Engineer: The target is a DUF3601 domain-containing protein from unclassified Bacteroidota: MTKNVSITEFNELSTDEKAWYLWHGAAFLHVYEKDKYRINLFHLNNYYIELWYHIEGNQVETIRAFTSTELLAPFLENINIDCVLH
The starting antibody Fv is: VH: EVQLVESGGGLVQPGGSLRLSCAASGFTLRDYNIHWVRQAPGKGLEWVASIIVPLGIPSYADSVKGRFTISADTSKNTAYLQMNSLRAEDTAVYYCAREDHIMGSDDDDDDEDGLAYWGQGTLVTVSS VL: DIQMTQSPSSLSASVGDRVTITCRASQSIDRYLAWYQQKPGKAPKLLIYSASNLQSGVPSRFSGSRSGTDFTLTISSLQPEDFATYYCQQYGNFPETFGQGTKVEIK

This is the structural model for those sequences.
């Protein structure tokens, strides 16, 4: 109930507001590194959220919500499929 | 056995800089949200900053934005507060503190944390 | 930013009294409010989190409640060790904010 924010509303939030939801509301799913970024994947409500962290700069690059399963491919390639099927 | 120990406080002139350290023991800093809270002599508590260490996301009070930087070094299990452009009103005891909450799996409503663990504080005095 | 208006600023009470302290948030913070006790020269001690949940090791005479944006800390029967300053803190948004404090003194 308290974490019922639409994908459109989430994507319009400030970085602080997004951070609050990631820490208090979202379920962490997976993390991987690509190039110079650490990428964290979360689930909230009926959408996914990715956080791109610039490793050398020690800062968040972007936080965005999405529903397309195409954006999950990098995470699925790095996950044991048995853990995902349930 | 959870402990937080602040250090680095002292006397500094206005416009100066100081770096505070918060050495953590009994837990892995990487998993937690770490806070700095200050208290001016004879005054109430003021939240200063926090860093969600596993995500690398800092947040700041308006009174310190642009002047203070919170960071964490997980290899040393230590959080830091870099304070620049110090002013007289920054004079306070600075506490570091930790929530019990860690980044969740799929429990969207589980926010059970206040600041359960506190250090004993370090005094920063900004005076001519 | 969310302001927390804490009242009263001070109160005098006797051992055994029921004590009530309130905080009002300037906007909704849902249940994300904590209460702290602080004695002179010491770090704050967490009493209540999530508006009404008693922290481990805190006596059951302490309780918290919420009605909308109004939050209440109640001490059902004041003990000598309860003379201290009490603070509320919202953590429903960044930046987080504290109330101004309520000093509970011996009558």
């Amino acid at each position: 109930m308290t974490k019922n924010v639409s994908i459109t509303e989430f994507n319009e939030l400030s970085t602080d507001e997004k951070a609050w939801y990631l820490w208090h509301g979202a379920a962490f799913l997976h993390v991987y590194e690509k190039d110079k970024y650490r990428i964290n994947l979360f689930h909230l409500n009926n959408y996914y959220i990715e956080l791109w962290y610039h490793i050398e700069g020690n800062q968040v690059e972007t936080i965005r919500a999405f529903t397309s399963t195409e954006l999950l491919a990098p995470f699925l390639e790095n996950i044991n499929i048995d853990c995902v099927l349930h | 056995e959870v402990q937080l120990v602040e250090s680095g406080g002292g006397l500094v002139q206005p416009g100066g800089s100081l770096r505070l350290s918060c050495a953590a023991s009994g837990f892995t800093l990487r998993d937690y949200n770490i806070h700095w809270v200050r208290q001016a002599p004879g005054k109430g508590l003021e939240w200063v900053a926090s860093i969600i260490v596993p995500l690398g996301i800092p947040s700041y009070a308006d009174s310190v934005k642009g002047r203070f930087t919170i960071s964490a070094d997980t290899s040393k299990n230590t959080a830091y507060l870099q304070m620049n452009s110090l002013r007289a009103e920054d004079t306070a005891v600075y506490y570091c503190a930790r929530e019990d909450h860690i980044m969740g799996s799929d429990d969207d409503d589980d926010d059970e944390d206040g600041l359960a663990y506190w250090g004993q504080g370090t005094l920063v005095t900004v005076s001519s | 930013d969310i302001q927390m208006t804490q009242s009263p600023s001070s109160l005098s009470a006797s051992v055994g009294d029921r004590v009530t302290i309130t905080c009002r948030a300037s906007q909704s913070i849902d249940r994300y409010l904590a209460w702290y006790q602080q004695k002179p020269g010491k770090a704050p001690k967490l009493l209540i989190y999530s508006a009404s949940n008693l922290q481990s090791g805190v006596p059951s005479r302490f309780s918290g409640s919420r009605s909308g944006t109004d939050f209440t800390l109640t001490i059902s029967s004041l003990q000598p060790e309860d003379f201290a300053t009490y603070y509320c803190q919202q953590y429903g948004n960044f930046p987080e904010t504290f109330g101004q404090g309520t000093k509970v003194e011996i009558k």
How does it sit?

Analyst: Mainly against the target helix spanning T15 to H24. H: and L: mark the heavy and light chains, each numbered sequentially, and unprefixed residues are the target's. H:N33, H:I52, H:P54, H:H101 and H:M103 surround W23, while L:Y32 and L:F94 lie against W20. H:L55 and H:I57 reach onto the neighbouring strands. All structures here are computed, and each binding change reflects a model's assessment of the interface, with nothing measured.

Engineer: What is the expected outcome of H:N33Y+H:G56R?

Analyst: Probably diminished binding. Tyrosine still rests on W23, while the arginine grazes N58 instead of Y53 and V60. The pose shifts: H:H101 gains a hydrogen bond to W23, but L:G92 loses its bond to W20 and L:F94 leaves A19. Either enlargement could be responsible.

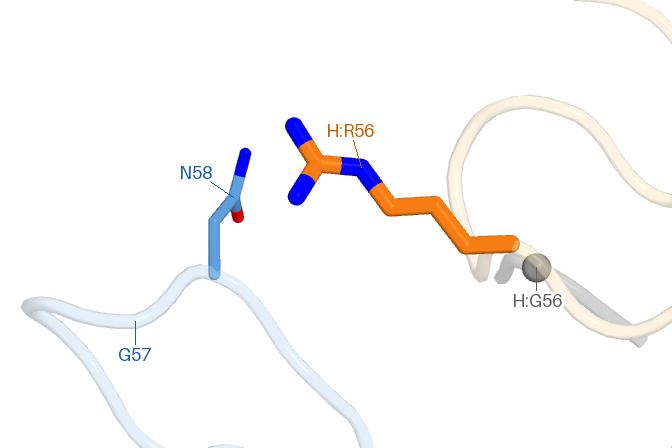
H:G56R near target G57 and N58, with the old binder overlaid on the new pose, the old side chain gray, the new one orange and target residues blue. These views use one predicted model apiece and draw its polar contacts as dashes; the discussion ignores those that don't recur across predictions.

Engineer: Is it true that L:F94Y would leave binding unaffected?

Analyst: No, predicted binding rises, and this becomes the parent. The CDR-L3 ring keeps D16 and W20, though its A19 contact drops away. A hydroxyl may suit the polar surroundings of D16, but no new hydrogen bond appears to confirm that.

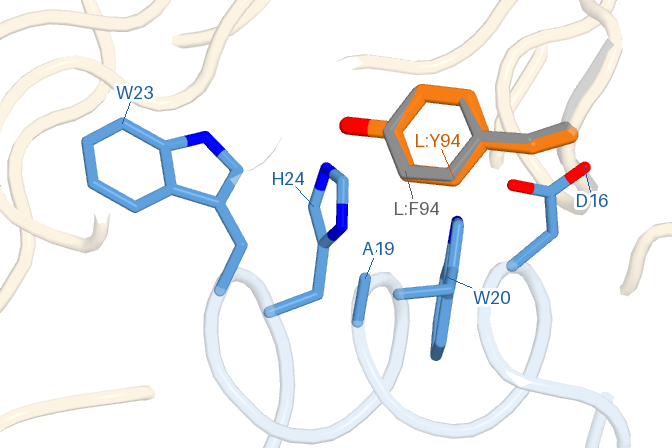
L:F94Y with target D16, A19, W20, W23 and H24.

Engineer: Tell me what L:Y91L does to affinity.

Analyst: It lowers predicted affinity sharply. Both residues hydrogen-bond to W20 through their backbone, so that contact cannot explain it. Perhaps the flat ring supports CDR-L3 beside H24 in a way branched leucine cannot.

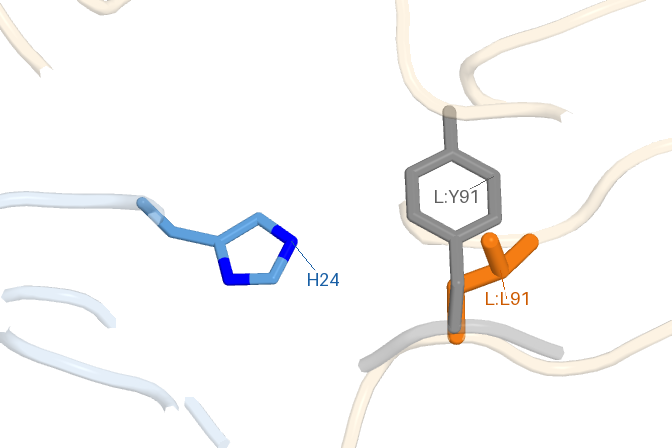
L:Y91L beside target H24.

Engineer: What's the verdict on H:I52V+H:L55F?

Analyst: Very unfavourable, with much weaker predicted binding. In the parent's CDR-H2, H:I52 covers A19 and W23, and H:L55 nestles among L22, F42 and L51. The model cannot place the variant reliably, so whether the shorter valine or the bulkier ring is at fault stays open.

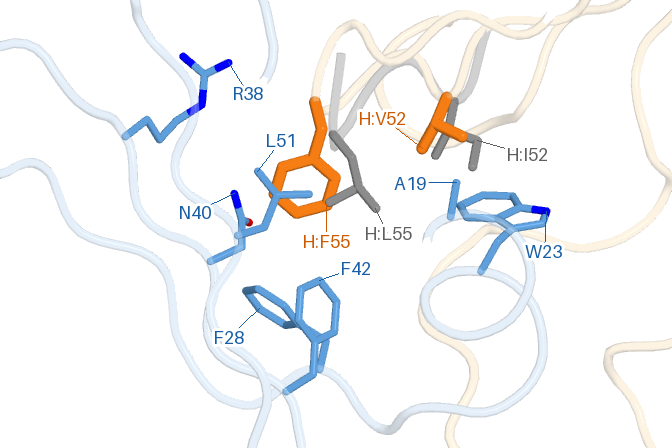
H:I52V+H:L55F overlaid on the parent's pose, with target A19, W23, F28, R38, N40, F42 and L51.

Engineer: Does H:S59R reduce the binder's hold?

Analyst: Yes, the modelled hold is reduced. Serine hydrogen-bonds to D16, whereas arginine only leans against it, forming no salt bridge despite the opposite charge. H:P54 also comes off W23. The site seems to favour a short hydrogen-bond donor.

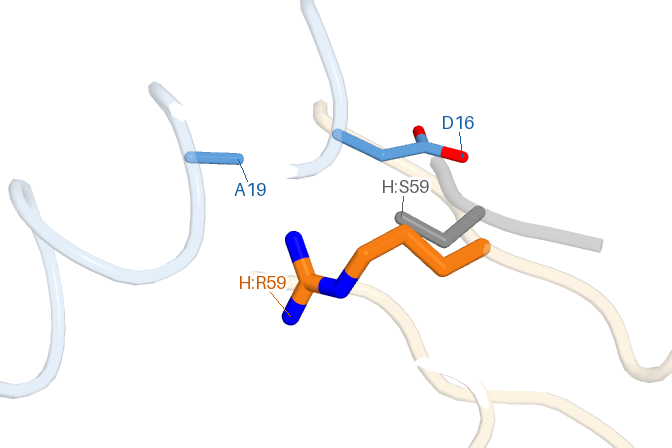
H:S59R with target D16 and A19.

Engineer: What should we expect from H:S105T+L:Y91F?

Analyst: Probably unchanged binding, so the parent stays. Threonine in CDR-H3 brushes F28 as well as A27, phenylalanine keeps the backbone bond to W20, and L:Y32 picks up H24. Set beside the leucine result, this suggests L:Y91 matters more for its ring than its hydroxyl, though the paired mutation could mask a cost.

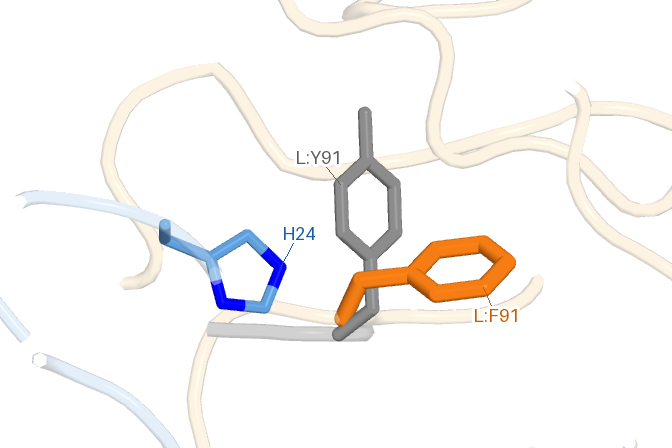
L:Y91F beside target H24.

Engineer: Would H:I57L+L:E96Y leave binding as it is?

Analyst: No, binding is predicted to rise, and both mutations join the parent. Leucine keeps A19 and V60 and also reaches I63. L:E96 has no lasting target contact, while its tyrosine replacement lightly meets W20 and H24. Elsewhere, framework H:K65 forms a salt bridge with D16 and H:E99 bonds to H24, although H:P54 leaves W23. Better hydrophobic fit and removal of an unpaired charge are both plausible, but their effects aren't separated.

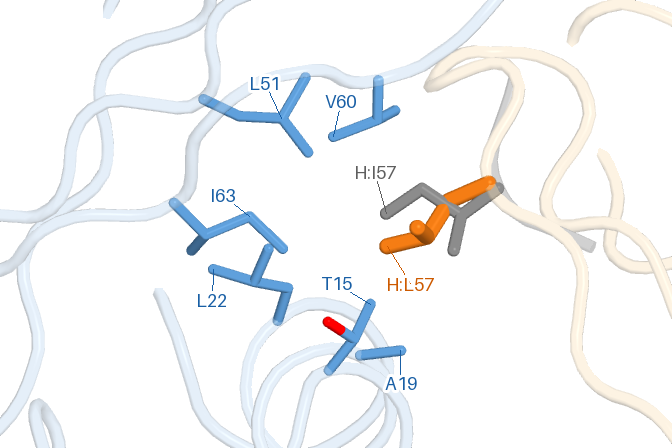
H:I57L with target T15, A19, L22, L51, V60 and I63.

Engineer: Tell me how H:E99Q+H:H101T affects affinity.

Analyst: It lowers predicted affinity greatly, and no dependable pose emerges. In the parent, H:E99 hydrogen-bonds to W23 and H24, while H:H101 lies against W23 and bonds to its backbone. Removing both the charge and the ring presumably undoes this CDR-H3 anchor, though neither is tested alone.

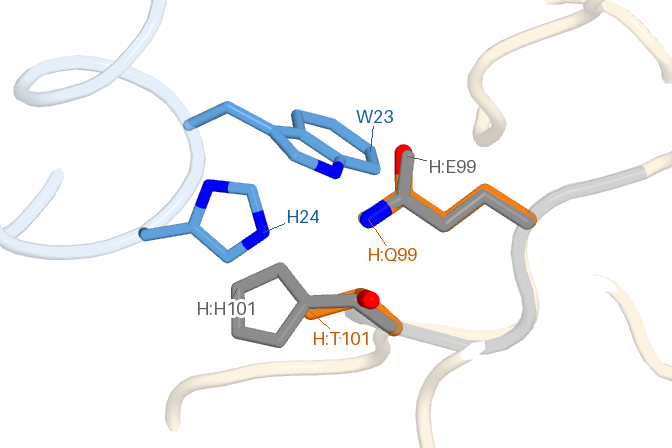
H:E99Q+H:H101T overlaid on the parent's pose, with target W23 and H24.

Engineer: And the verdict on L:D30Y?

Analyst: Strongly unfavourable for predicted binding. This CDR-L1 aspartate rests against M1 at the target's N-terminus, and with tyrosine the placement becomes uncertain. Small size or negative charge may matter, but that modest contact hardly explains so large a loss.

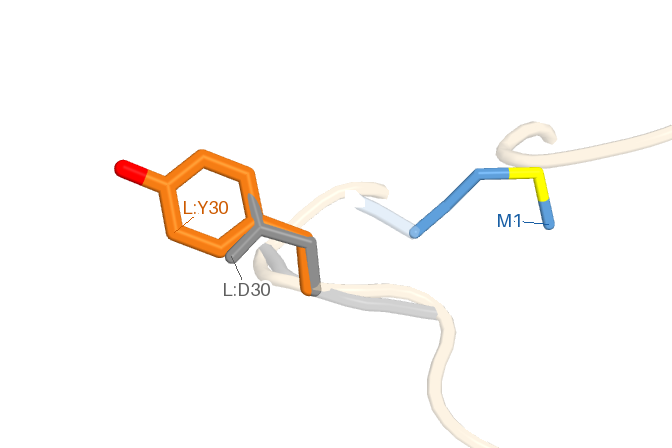
L:D30Y overlaid on the parent's pose, with target M1.

Engineer: Does L:Y94R weaken the hold?

Analyst: Yes, the computed hold is far weaker. Tyrosine spans D16, A19 and W20 in the current parent. Arginine keeps D16 and A19, without a salt bridge, but gives up W20, even as L:Y96 settles against it. Since phenylalanine and tyrosine both reach W20, an aromatic ring looks important here.

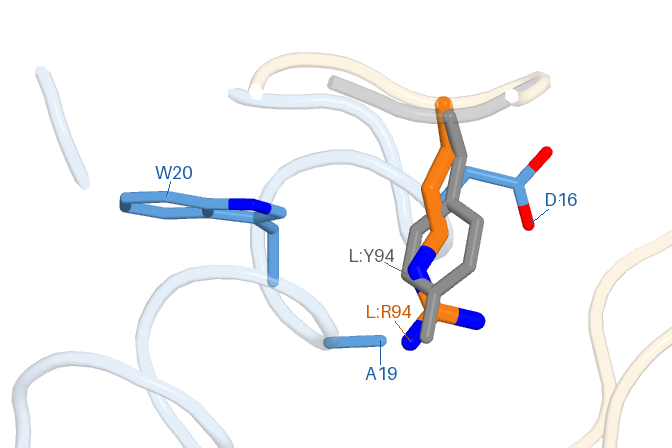
L:Y94R with target D16, A19 and W20.

Engineer: What is the likely outcome of H:G56W+H:G104Y?

Analyst: Probably greatly diminished binding. Tryptophan presses on Y53, which H:G56 only skims. H:G104 lies lightly along A26, A27 and F28, but tyrosine finds no stable contact there. H:E99 also loses its bond to W23. Either glycine may permit a close approach that a large ring prevents.

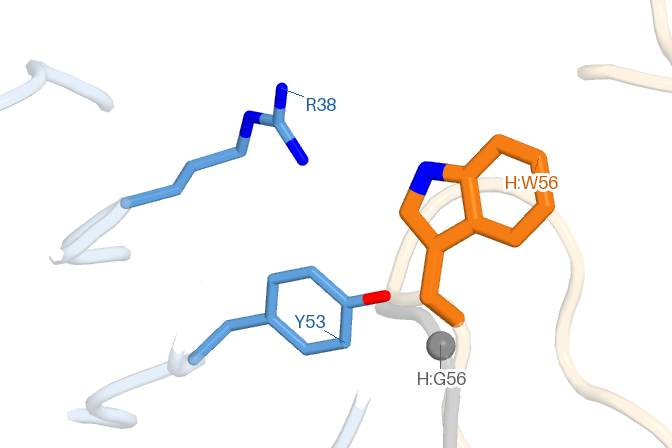
H:G56W with target R38 and Y53.

Engineer: Is it true that H:G56A+L:G92T would make no difference?

Analyst: No, predicted binding drops steeply. Alanine meets Y53, threonine makes a backbone hydrogen bond to W20 where glycine only grazes it, and L:Y32 reaches T2. Yet the bond from H:E99 to W23 disappears again, suggesting that these additions disturb the central fit.

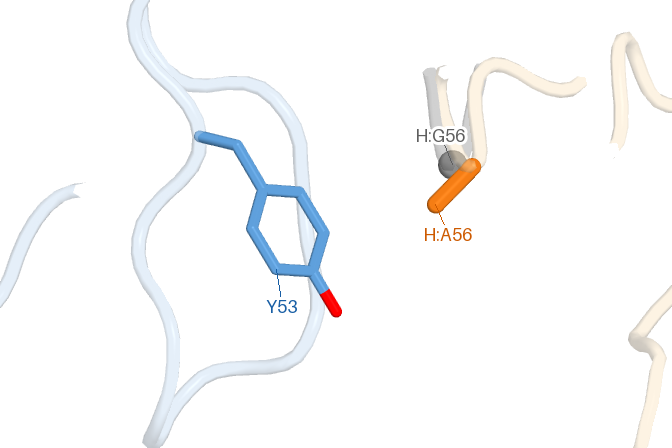
H:G56A beside target Y53.

Engineer: Tell me what H:S59G does to affinity.

Analyst: It lowers predicted affinity. Glycine has no hydroxyl to bond with D16 and scarcely reaches it. Arginine loses that bond too, so the bond itself is the likeliest reason serine does better.

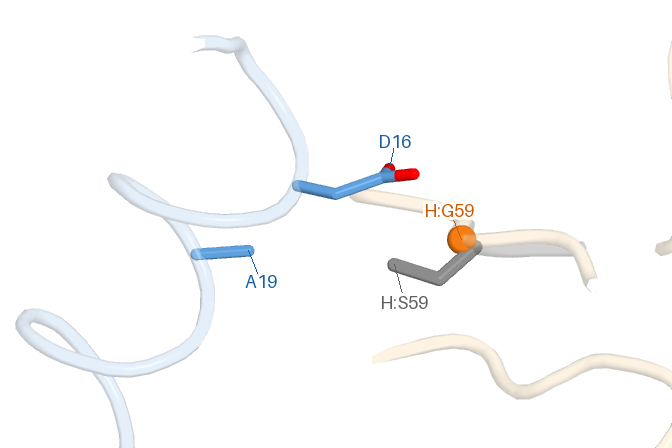
H:S59G with target D16 and A19.

Engineer: What's the verdict on H:L55F+L:G92T?

Analyst: Unfavourable, with weaker binding expected. Phenylalanine retains N40, F42 and L51 but loses L22. Threonine bonds to the backbone of M1 and, through its own backbone, to W20, while H:E99 again lets go of W23. Both mutations also appear in other losing pairs, but neither is isolated.

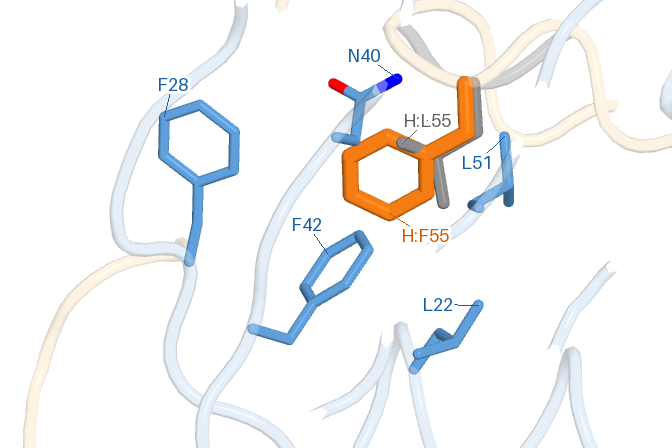
H:L55F with target L22, F28, N40, F42 and L51.

Engineer: Does H:D107L loosen the hold?

Analyst: No, the predicted hold is about the same, and the parent stays. This CDR-H3 aspartate forms a salt bridge with K3, whereas leucine makes no persistent contact. The bridge may be worth little because water competes for charges at an interface's edge.

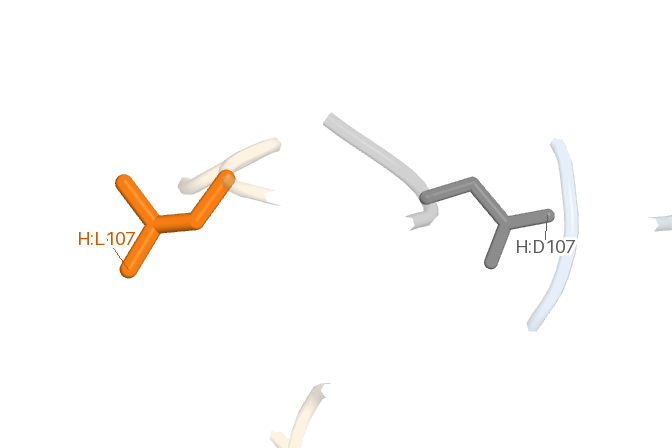
H:D107L, with the old binder overlaid on the new pose and no target residue close enough to draw.

Engineer: Which design is best overall?

Analyst: The one carrying H:I57L+L:F94Y+L:E96Y. Its interface is confidently modelled, and its predicted binding is far better than the starting design's: VH: EVQLVESGGGLVQPGGSLRLSCAASGFTLRDYNIHWVRQAPGKGLEWVASIIVPLGLPSYADSVKGRFTISADTSKNTAYLQMNSLRAEDTAVYYCAREDHIMGSDDDDDDEDGLAYWGQGTLVTVSS VL: DIQMTQSPSSLSASVGDRVTITCRASQSIDRYLAWYQQKPGKAPKLLIYSASNLQSGVPSRFSGSRSGTDFTLTISSLQPEDFATYYCQQYGNYPYTFGQGTKVEIK

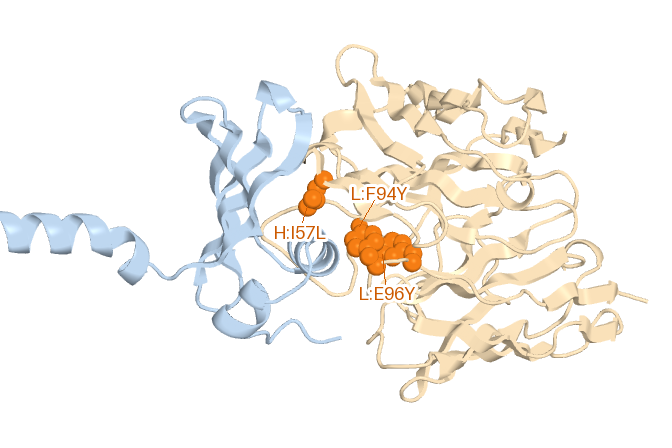
The final complex, with the target pale blue, the binder pale orange and the side chains that differ from the start as orange spheres.

Engineer: So what does this target want from a binder?

Analyst: The predictions favour a close fit around W20 and W23. On the W20 side, that means aromatic rings at L:91 and L:94, with tyrosine best among those tried at L:94, and L:Y96 nearby. W23 is held by H:E99 and H:H101, with packing from H:N33, H:I52 and H:M103. Leucines at H:55 and H:57 suit the hydrophobic patch of A19, L22, F42, L51, V60 and I63. D16 takes a short donor, H:S59, alongside H:K65. L:D30 is best kept, whereas the salt bridge to K3 looks dispensable.

The predictions argue against arginine at H:59 or L:94, and against enlarging H:G56, H:G104 or L:G92, although the glycine evidence comes only from paired mutations. Extra contacts are not expected to help when they come at the cost of the bond between H:E99 and W23.